A protein surface that mixes oily side chains with polar groups poses two chemical problems at once. A binder must fit closely enough to displace water from the oily parts, while offering new hydrogen bonds to the polar groups it covers. The target here, a bacterial acyltransferase, presented such a surface, with a helix beside a stretch of strands and loops.

The target sequence was: MKTVFTSIYRAISRFQSSNISRGKGVKIAKSAILDTSGGGCIRIGNNTVVLHGAILGSRGGTITIGSHCSINPYCLLFGHGNLTIGNDVRIAAGTTIIPANHVYSDPHKLIRQQGLTTLGITIEDDVWIGAGAKILDGVTIAKGCVIGAGAVVTHSTEPYGVYTGVPAVKIKDRAMQ

The starting design, a helical minibinder of 75 residues, was: SDDELLREIAAAIREFARNNGNELTPEERRMLEEFVAEKLEYYRERGEMDDIEAVAEDIAFRFFAELRAYRRRRQ

Folding the sequences together gives this model.
């Protein structure tokens, strides 16, 4: 057990030290972009796939993706206020997840001069996000949710809910019908 | 045993946090133990326990991400 502790500790230490790290069985399409040039880090858990044209940009924060996830073609995931994605998450093509907002409240300054708010975004385990969805800053998508295609999620969700529309609203639970 | 593995992984994660200036509060230690237990069961159910170092790496990775989110929400 002492030897097991040491090997585990060493493995954890090495894995945590890189700007981009990926677990076992990760597949990243050649055309996908993982960009930490603006600071921060990207970490991808075991058996997750990142498909054609997807962009993961840490933008000074952390993008954390769990195991057995799929990031489908042309998704845009930023890490400004941190983006945490759990296990078994399906993110369909063209989805945009941006954990930041520009400040614009002072009309005497240009918007580009007022900075960002960065509350962060959490997507819990066993979530399916439909194609072309938009997930906005400060949202937690709770465990087991389904987000309809093209939905704009502006508020945190309840576990196992089905949400659709602009703005997204709960239309039912994931119960069998 | 499974309880011993849980304790070893939790202990390694806790020690790593302490050595990197990120010491866990008592509440966060309880979160860690629950998190490790849940994730070990996840990997066990899928038959993915043959590489314990990879499992522990993944658990640590996810725990620290959750911890950062948790701490941010409480500020």
């Amino acid at each position: 057990m002492k030897t097991v502790f040491t090997s585990i500790y060493r493995a954890i230490s090495r894995f945590q030290s890189s700007n981009i790290s990926r677990g076992k069985g990760v597949k990243i399409a050649k055309s996908a972009i993982l960009d930490t040039s603006g600071g921060g880090c990207i970490r991808i858990g075991n058996n997750t796939v990142v498909l054609h044209g997807a962009i993961l940009g840490s933008r000074g924060g952390t993008i954390t993706i769990g195991s057995h996830c799929s990031i489908n073609p042309y998704c845009l995931l930023f890490g400004h206020g941190n983006l945490t994605i759990g296990n078994d998450v399906r993110i369909a093509a063209g989805t945009t997840i941006i954990p930041a907002n520009h400040v614009y409240s002072d009309p005497h300054k240009l918007i580009r001069q007022q900075g960002l708010t960065t509350l962060g975004i959490t997507i819990e385990d066993d979530v399916w996000i439909g194609a072309g969805a938009k997930i906005l800053d400060g949202v937690t998508i709770a465990k087991g949710c389904v987000i309809g295609a093209g939905a704009v999620v502006t508020h945190s969700t309840e576990p196992y809910g089905v949400y659709t529309g602009v703005p997204a609203v709960k239309i039912k639970d994931r119960a069998m019908q | 045993s499974d309880d011993e593995l849980l304790r070893e992984i939790a202990a390694a994660i806790r020690e790593f946090a302490r050595n990197n200036g990120n010491e866990l509060t008592p509440e966060e230690r309880r979160m860690l133990e629950e998190f490790v237990a849940e994730k070990l069961e996840y990997y066990r159910e899928r038959g993915e326990m043959d590489d314990i170092e990879a499992v522990a790496e993944d658990i640590a990775f996810r725990f620290f991400a959750e911890l950062r989110a948790y701490r941010r929400r409480r500020q």

All structures were generated by computer, and effects on binding were predicted by evaluating those modelled interfaces, so nothing was measured. Each trial applied a set of edits to the binder and was compared with the running best, initially the starting design.

Trial 1 made the edits Glu15→Arg and Phe16→Arg in the binder's first helix, and was predicted to be harmful. It reversed one charge and replaced an aromatic ring with a second positive side chain. Neither this variant nor the starting design could be placed reliably on the target, so no contacts explained the decline.

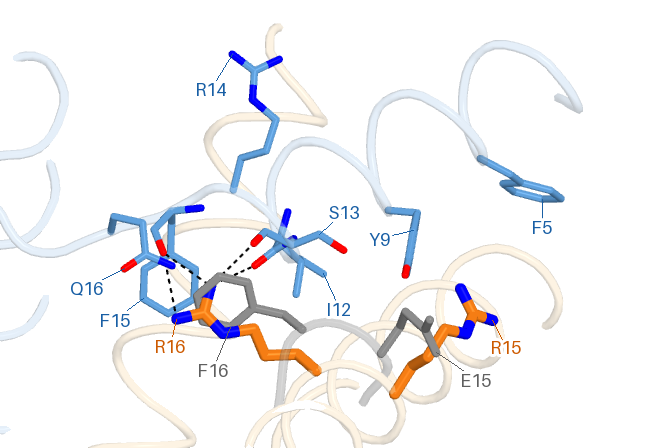
Glu15→Arg and Phe16→Arg are shown with old side chains in gray, new ones in orange, and target residues, including Phe5, Tyr9 and Ile12, in blue. These views use one predicted model apiece and draw its polar contacts as dashes; the discussion ignores those that don't recur across predictions.

Trial 2 paired Ile9→Lys with Glu15→Gln, and the predicted effect was harmful. The first helix traded a hydrophobic side chain for a positive one and lost an acid. How it met the target remained uncertain, and the edits were dropped.

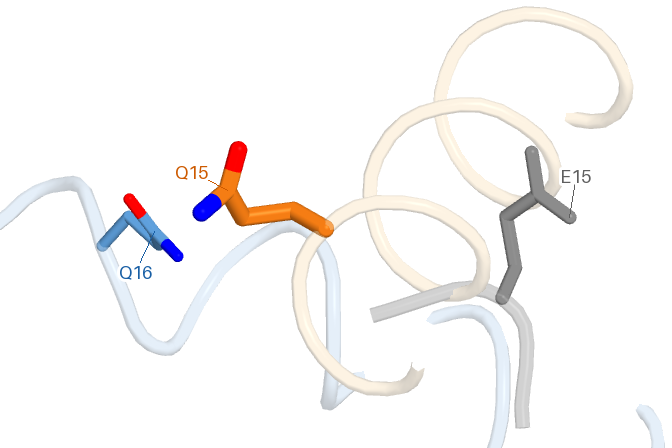
Glu15→Gln appears with target Gln16, the old binder overlaid on the new pose.

In trial 3, Ala12→Met and Arg68→Asn were together predicted to be harmful. Methionine added flexible bulk to the first helix, while asparagine shortened and neutralized a side chain on the third. Without a trustworthy arrangement of the two proteins, the cause stayed open.

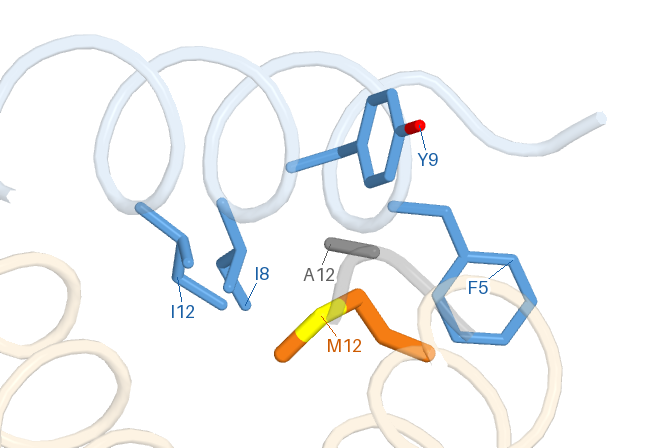
Ala12→Met is shown with target Phe5, Ile8, Tyr9 and Ile12.

Trial 4 introduced Ala60→Leu and Phe64→Leu, a pair predicted to be harmful. Both third-helix positions stayed hydrophobic, one growing and the other losing its ring. This might have disturbed packing, but there were no dependable contacts to support the idea.

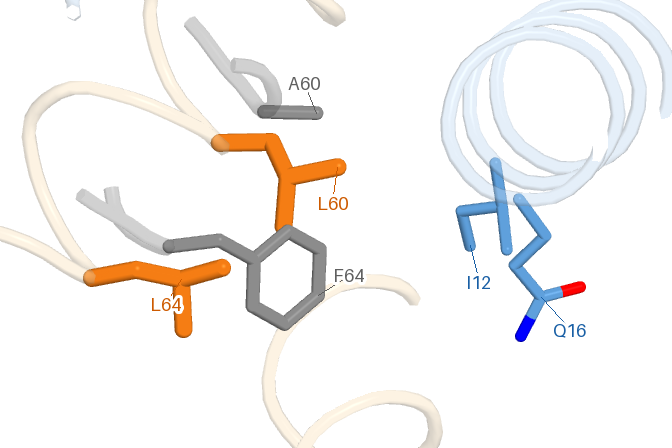
Ala60→Leu and Phe64→Leu are drawn with target Ile12 and Gln16.

Trial 5, Glu8→Leu with Ala11→Glu, was predicted to be harmless, leaving the design about level with the running best. Contacts could now be assigned to the first helix: binder Leu8 lay against target Val4 and Phe5, and binder Glu11 also met that phenylalanine. Leucine suited such oily neighbours chemically, but the pair brought no clear gain and was not kept.

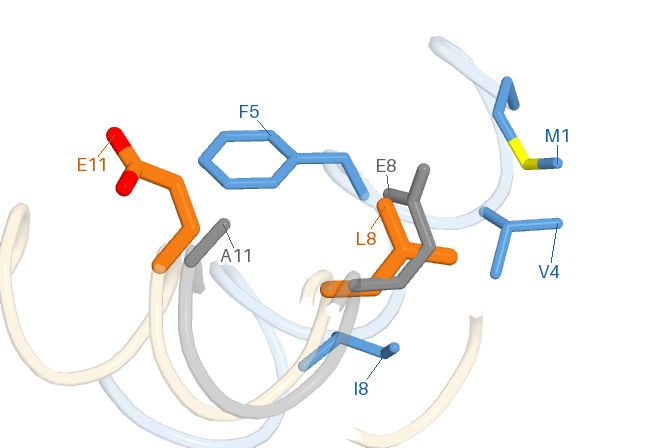
Glu8→Leu and Ala11→Glu appear with target Met1, Val4, Phe5 and Ile8.

Trial 6 combined Tyr42→Arg in the second helix with Phe61→Tyr in the third, and was predicted to be harmful. One ring gave way to a charge, and the other gained a hydroxyl. The binder's position was too uncertain to show whether either group found a partner.

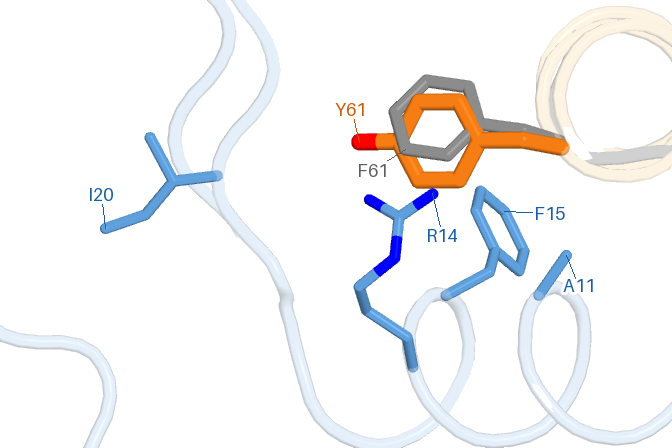
Phe61→Tyr is shown with target Ala11, Arg14, Phe15 and Ile20, the old binder superimposed on the new pose.

For trial 7, Ala12→Leu, Glu48→Leu and Phe64→Ser were predicted to be harmful as a set. The first helix and a loop became more hydrophobic, and the third helix less so. No credible binding arrangement emerged to account for the result.

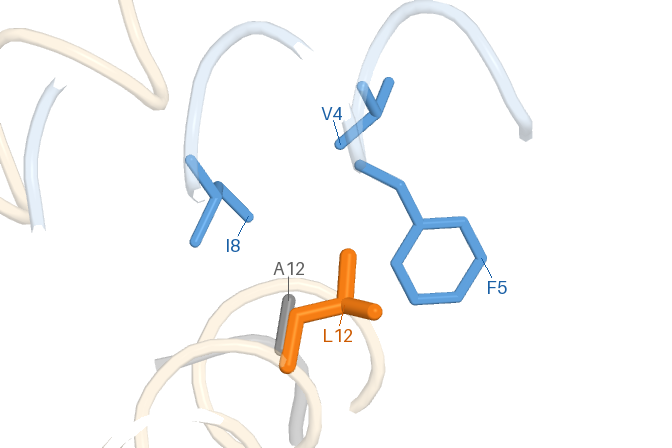
Ala12→Leu appears with target Val4, Phe5 and Ile8, the old binder laid over the new pose.

Trial 8 brought Glu4→Asp and Ala12→Glu, with a harmful predicted effect. The first helix had one acid shortened and another added, and its contacts were again unresolved. The starting design remained the running best.

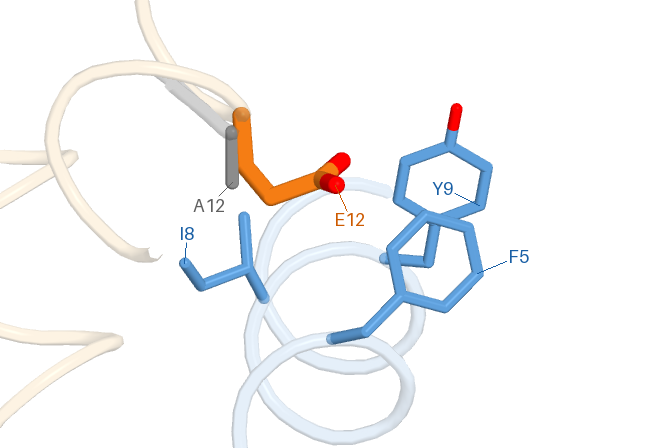
Ala12→Glu is drawn with target Phe5, Ile8 and Tyr9, the old binder overlaid on the new pose.

Trial 9 combined Glu15→Leu, Asn19→Asp and Ala60→Thr, and was predicted to be very helpful. The previously unplaced binder now had a defined seat along the target helix. Binder Leu15 packed against target Phe5 and Tyr9, binder Asp19 hydrogen-bonded to that tyrosine, and binder Thr60 met target Ile12 and Gln16.

Leucine probably suited the two rings better than glutamate, whose charge is costly to remove from water, and aspartate is a good acceptor for a tyrosine hydroxyl. Threonine offered both a methyl and a hydroxyl to mixed surroundings. The credit could not be divided, and all three edits entered the new running best.

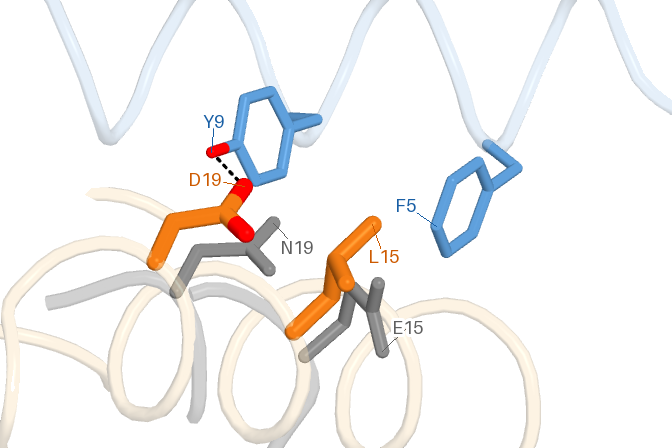
Glu15→Leu and Asn19→Asp are shown with target Phe5 and Tyr9.

In trial 10, Leu5→Val and Phe16→Val were predicted to be very harmful. Binder Leu5 had only grazed target Ile8, whereas binder Phe16 had rested on target Tyr9, Ile12, Ser13 and Gln16. Afterwards the binder could no longer be placed reliably. Valine was probably too short to span those helical turns, although the edit at position 5 might also have weakened the binder's own fold.

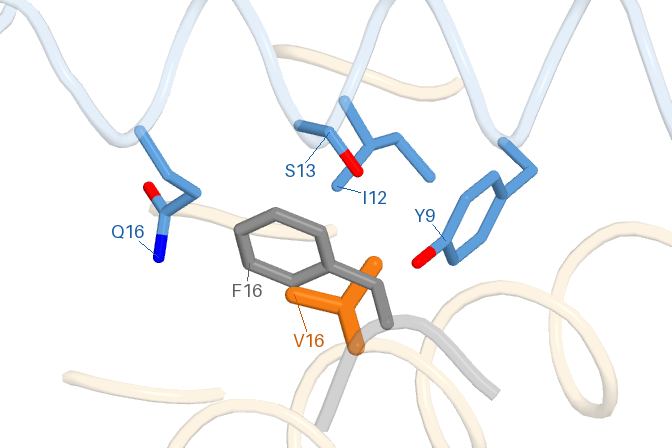
Phe16→Val appears with target Tyr9, Ile12, Ser13 and Gln16.

Trial 11 paired Leu15→Ile with Arg62→Met, and the predicted effect was helpful. Binder Ile15 kept the contacts with target Phe5 and Tyr9. On the third helix, binder Met62 still lay against target Gly66 but gave up arginine's hydrogen bond to target Asn87. Meanwhile, binder Asp58 gained packing against target Gly45 and Asn46, and a hydrogen bond to the latter.

Glycine leaves backbone exposed, and a flexible, uncharged methionine may have let the helix settle more comfortably there, though neither edit was tested alone. Both were carried forward into the running best.

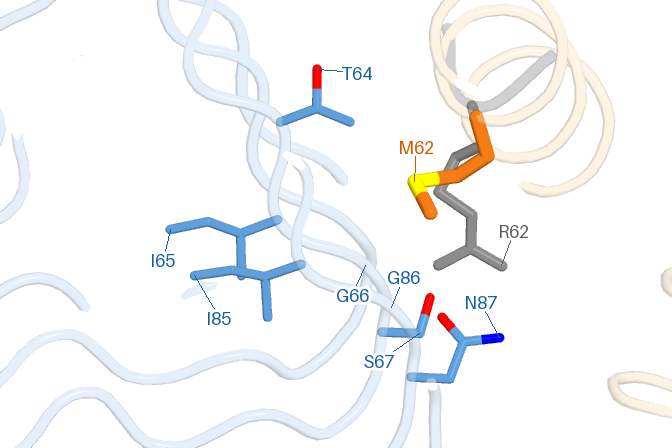
Arg62→Met is drawn with target residues including Thr64, Gly66, Ser67 and Asn87.

Trial 12 made the edits Tyr43→Gln, Glu48→Thr and Ala54→His, which were predicted to be strongly harmful. Binder Tyr43 and Glu48 had hydrogen-bonded to target Ser67 and His68 respectively, and binder Ala54 had sat against target Lys24. The variant had no well-defined position. The shorter polar side chains may have failed to reach their partners, or histidine may have crowded the target loop.

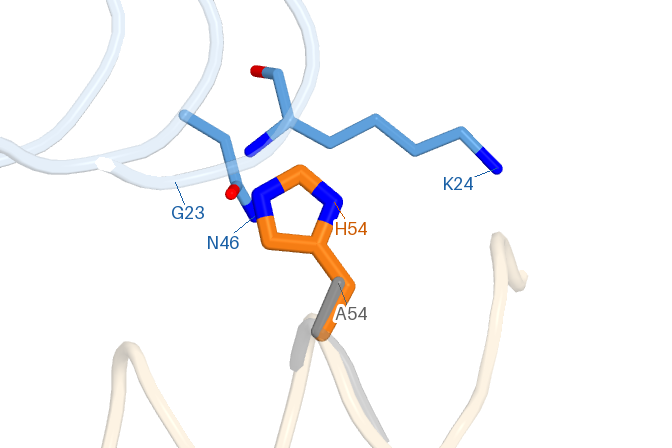
Ala54→His is shown with target Gly23, Lys24 and Asn46, the variant superimposed on the earlier design's pose.

Trial 13, with Glu8→Asp, Phe16→Tyr and Lys39→Ala, was predicted to be very harmful. Binder Glu8 had touched target Val4, binder Phe16 had covered the target helix, and binder Lys39 had just brushed target Asn87 and Asp125. None of these contacts could be traced with confidence afterwards. Burying tyrosine's hydroxyl was one possible cost, inseparable here from the shortening of the other two side chains.

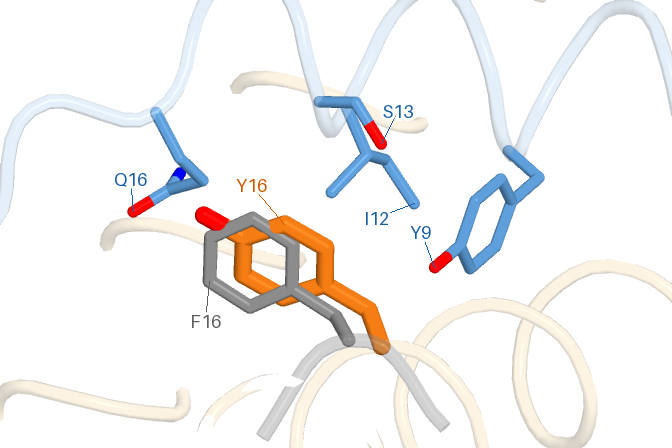
Phe16→Tyr appears with target Tyr9, Ile12, Ser13 and Gln16.

Ala54→His and Arg72→Glu made up trial 14, and their predicted effect was severely harmful. Binder Arg72 had packed against target Leu119 and hydrogen-bonded to the backbone of target Gly81, Thr118 and Leu119. Arginine can donate to several backbone carbonyls and glutamate cannot, which might explain why the binder's placement became uncertain. However, histidine again replaced the small alanine beside target Lys24, so either edit could have been responsible.

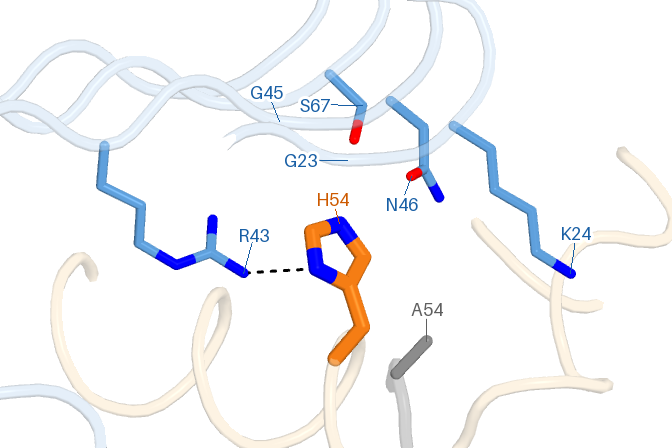
Ala54→His is drawn with target residues including Gly23, Lys24, Gly45 and Asn46.

Trial 15 introduced Ile13→Phe, Ile15→Leu and Phe61→Leu, a set predicted to be very harmful. Binder Phe13 packed against target Ile12, which isoleucine had scarcely reached, and binder Leu15 retained target Phe5 and Tyr9. Binder Leu61 kept target Phe15 and Arg43 but lost the ring's contacts with target Ile44, Gly45, Thr64 and Ile65.

Contacts also shifted along the target helix, where binder Glu57 lost target Phe15, and binder Glu38 came near the like charge of target Asp125. Since leucine at binder position 15 had served in trial 9, reduced coverage at position 61 seemed a likelier cause, though the added bulk at position 13 could have contributed.

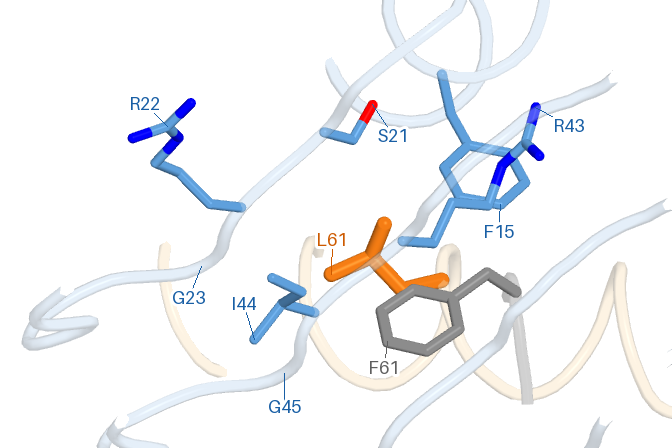
Phe61→Leu is shown with target residues including Phe15, Arg43, Ile44 and Gly45.

In trial 16, Val55→His, Met62→Val and Arg68→Tyr were predicted to be strongly harmful. Binder Val55 had lightly touched target Asn46, while binder Met62 and Arg68 had rested on target Gly66 and Thr62 respectively. No reliable fit survived these third-helix edits. Valine may have lacked methionine's reach, and the two new rings may have been hard to accommodate.

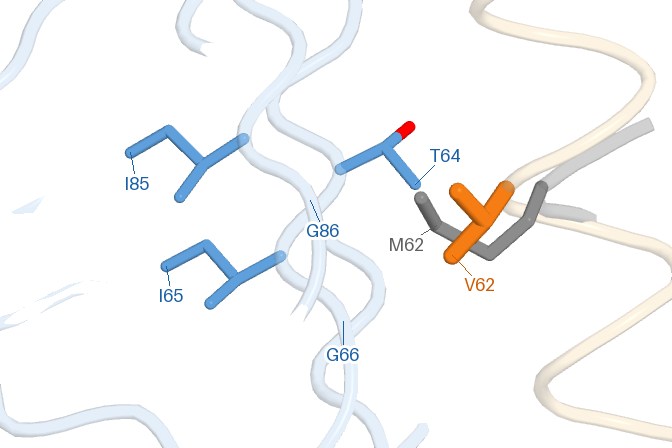
Met62→Val appears with target Thr64, Ile65, Gly66, Ile85 and Gly86.

Trial 17 combined Phe16→Leu, Ala54→Leu and Ala65→Lys, with a very harmful predicted effect. The binder lost its broad ring against the target helix, and larger side chains replaced the alanines that had touched target Lys24 and Thr64. Its position became uncertain, plausibly because it now had too little bulk in one place and too much in two others.

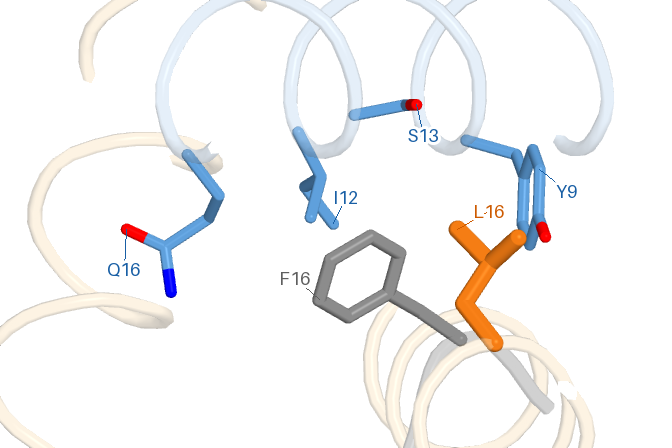
Phe16→Leu is drawn with target Tyr9, Ile12, Ser13 and Gln16, the variant overlaid on the earlier design's pose.

Trial 18 paired Phe16→Tyr with Thr60→Leu, and was predicted to be very harmful. Locally, little seemed amiss: binder Tyr16 kept phenylalanine's partners, binder Leu60 reached target Gln16 as well as Ile12, and binder Glu57 gained contact with that isoleucine. Farther away, binder Asp58 lost its packing against target Gly45 and a hydrogen bond to target Asn46, and binder Phe61 lost target Ile65. Extra bulk against the target helix may have eased the binder away from the neighbouring strands and loops.

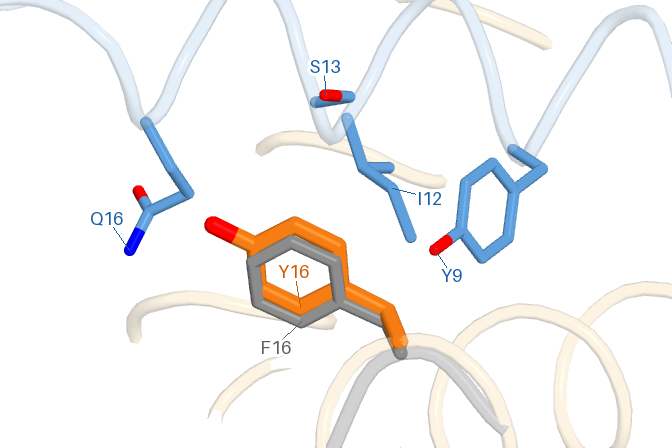
Phe16→Tyr is shown with target Tyr9, Ile12, Ser13 and Gln16.

The best design overall came from trial 11. It carried Glu15→Ile, Asn19→Asp, Ala60→Thr and Arg62→Met, had a confidently modelled interface, and was predicted to be far better than the start.

Its sequence was: SDDELLREIAAAIRIFARDNGNELTPEERRMLEEFVAEKLEYYRERGEMDDIEAVAEDITFMFFAELRAYRRRRQ

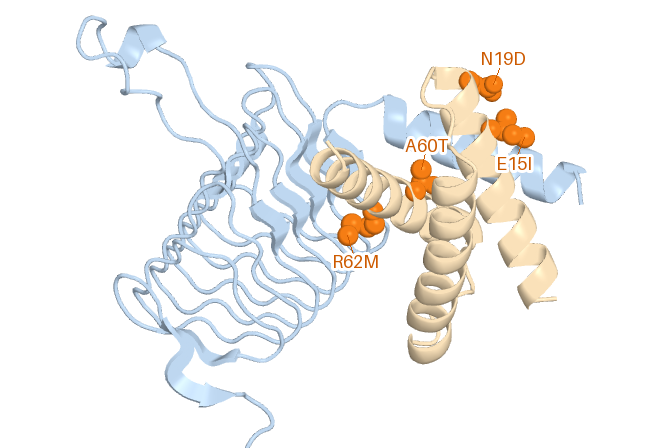
The whole final complex is shown with the target in pale blue, the binder in pale orange, and side chains that differ from the start as orange spheres.

Along the target helix, the predictions favored hydrophobic coverage with a polar edge. This meant isoleucine or leucine at binder position 15 against target Phe5 and Tyr9, an acceptor such as binder Asp19 for that tyrosine, and binder Phe16 and a compact Thr60 against target Ile12. Binder Phe61 bridged from target Phe15 to the strands, and binder Met62 covered target Gly66.

Around the target loops, the favored design supplied matching polar groups. Binder Asp58 hydrogen-bonded to target Asn46 and Ser67, binder Tyr43 to target Ser67, binder Glu48 to target His68, and binder Arg72 to the target backbone. Binder Arg46 and Asp51 formed salt bridges with target Asp88 and Lys24 respectively, although neither was ever edited.

Because edits always came in groups, the warnings for single positions remained inferences. The predictions disfavored every set that replaced binder Phe16 or Phe61, enlarged binder Ala12, Ala54 or Ala65, or replaced the hydrogen-bonding side chains at binder positions 43, 48 or 72. They favored a binder that kept broad rings where coverage was needed and small residues where the proteins came close, so that it could meet the target's helix, strands and loops together.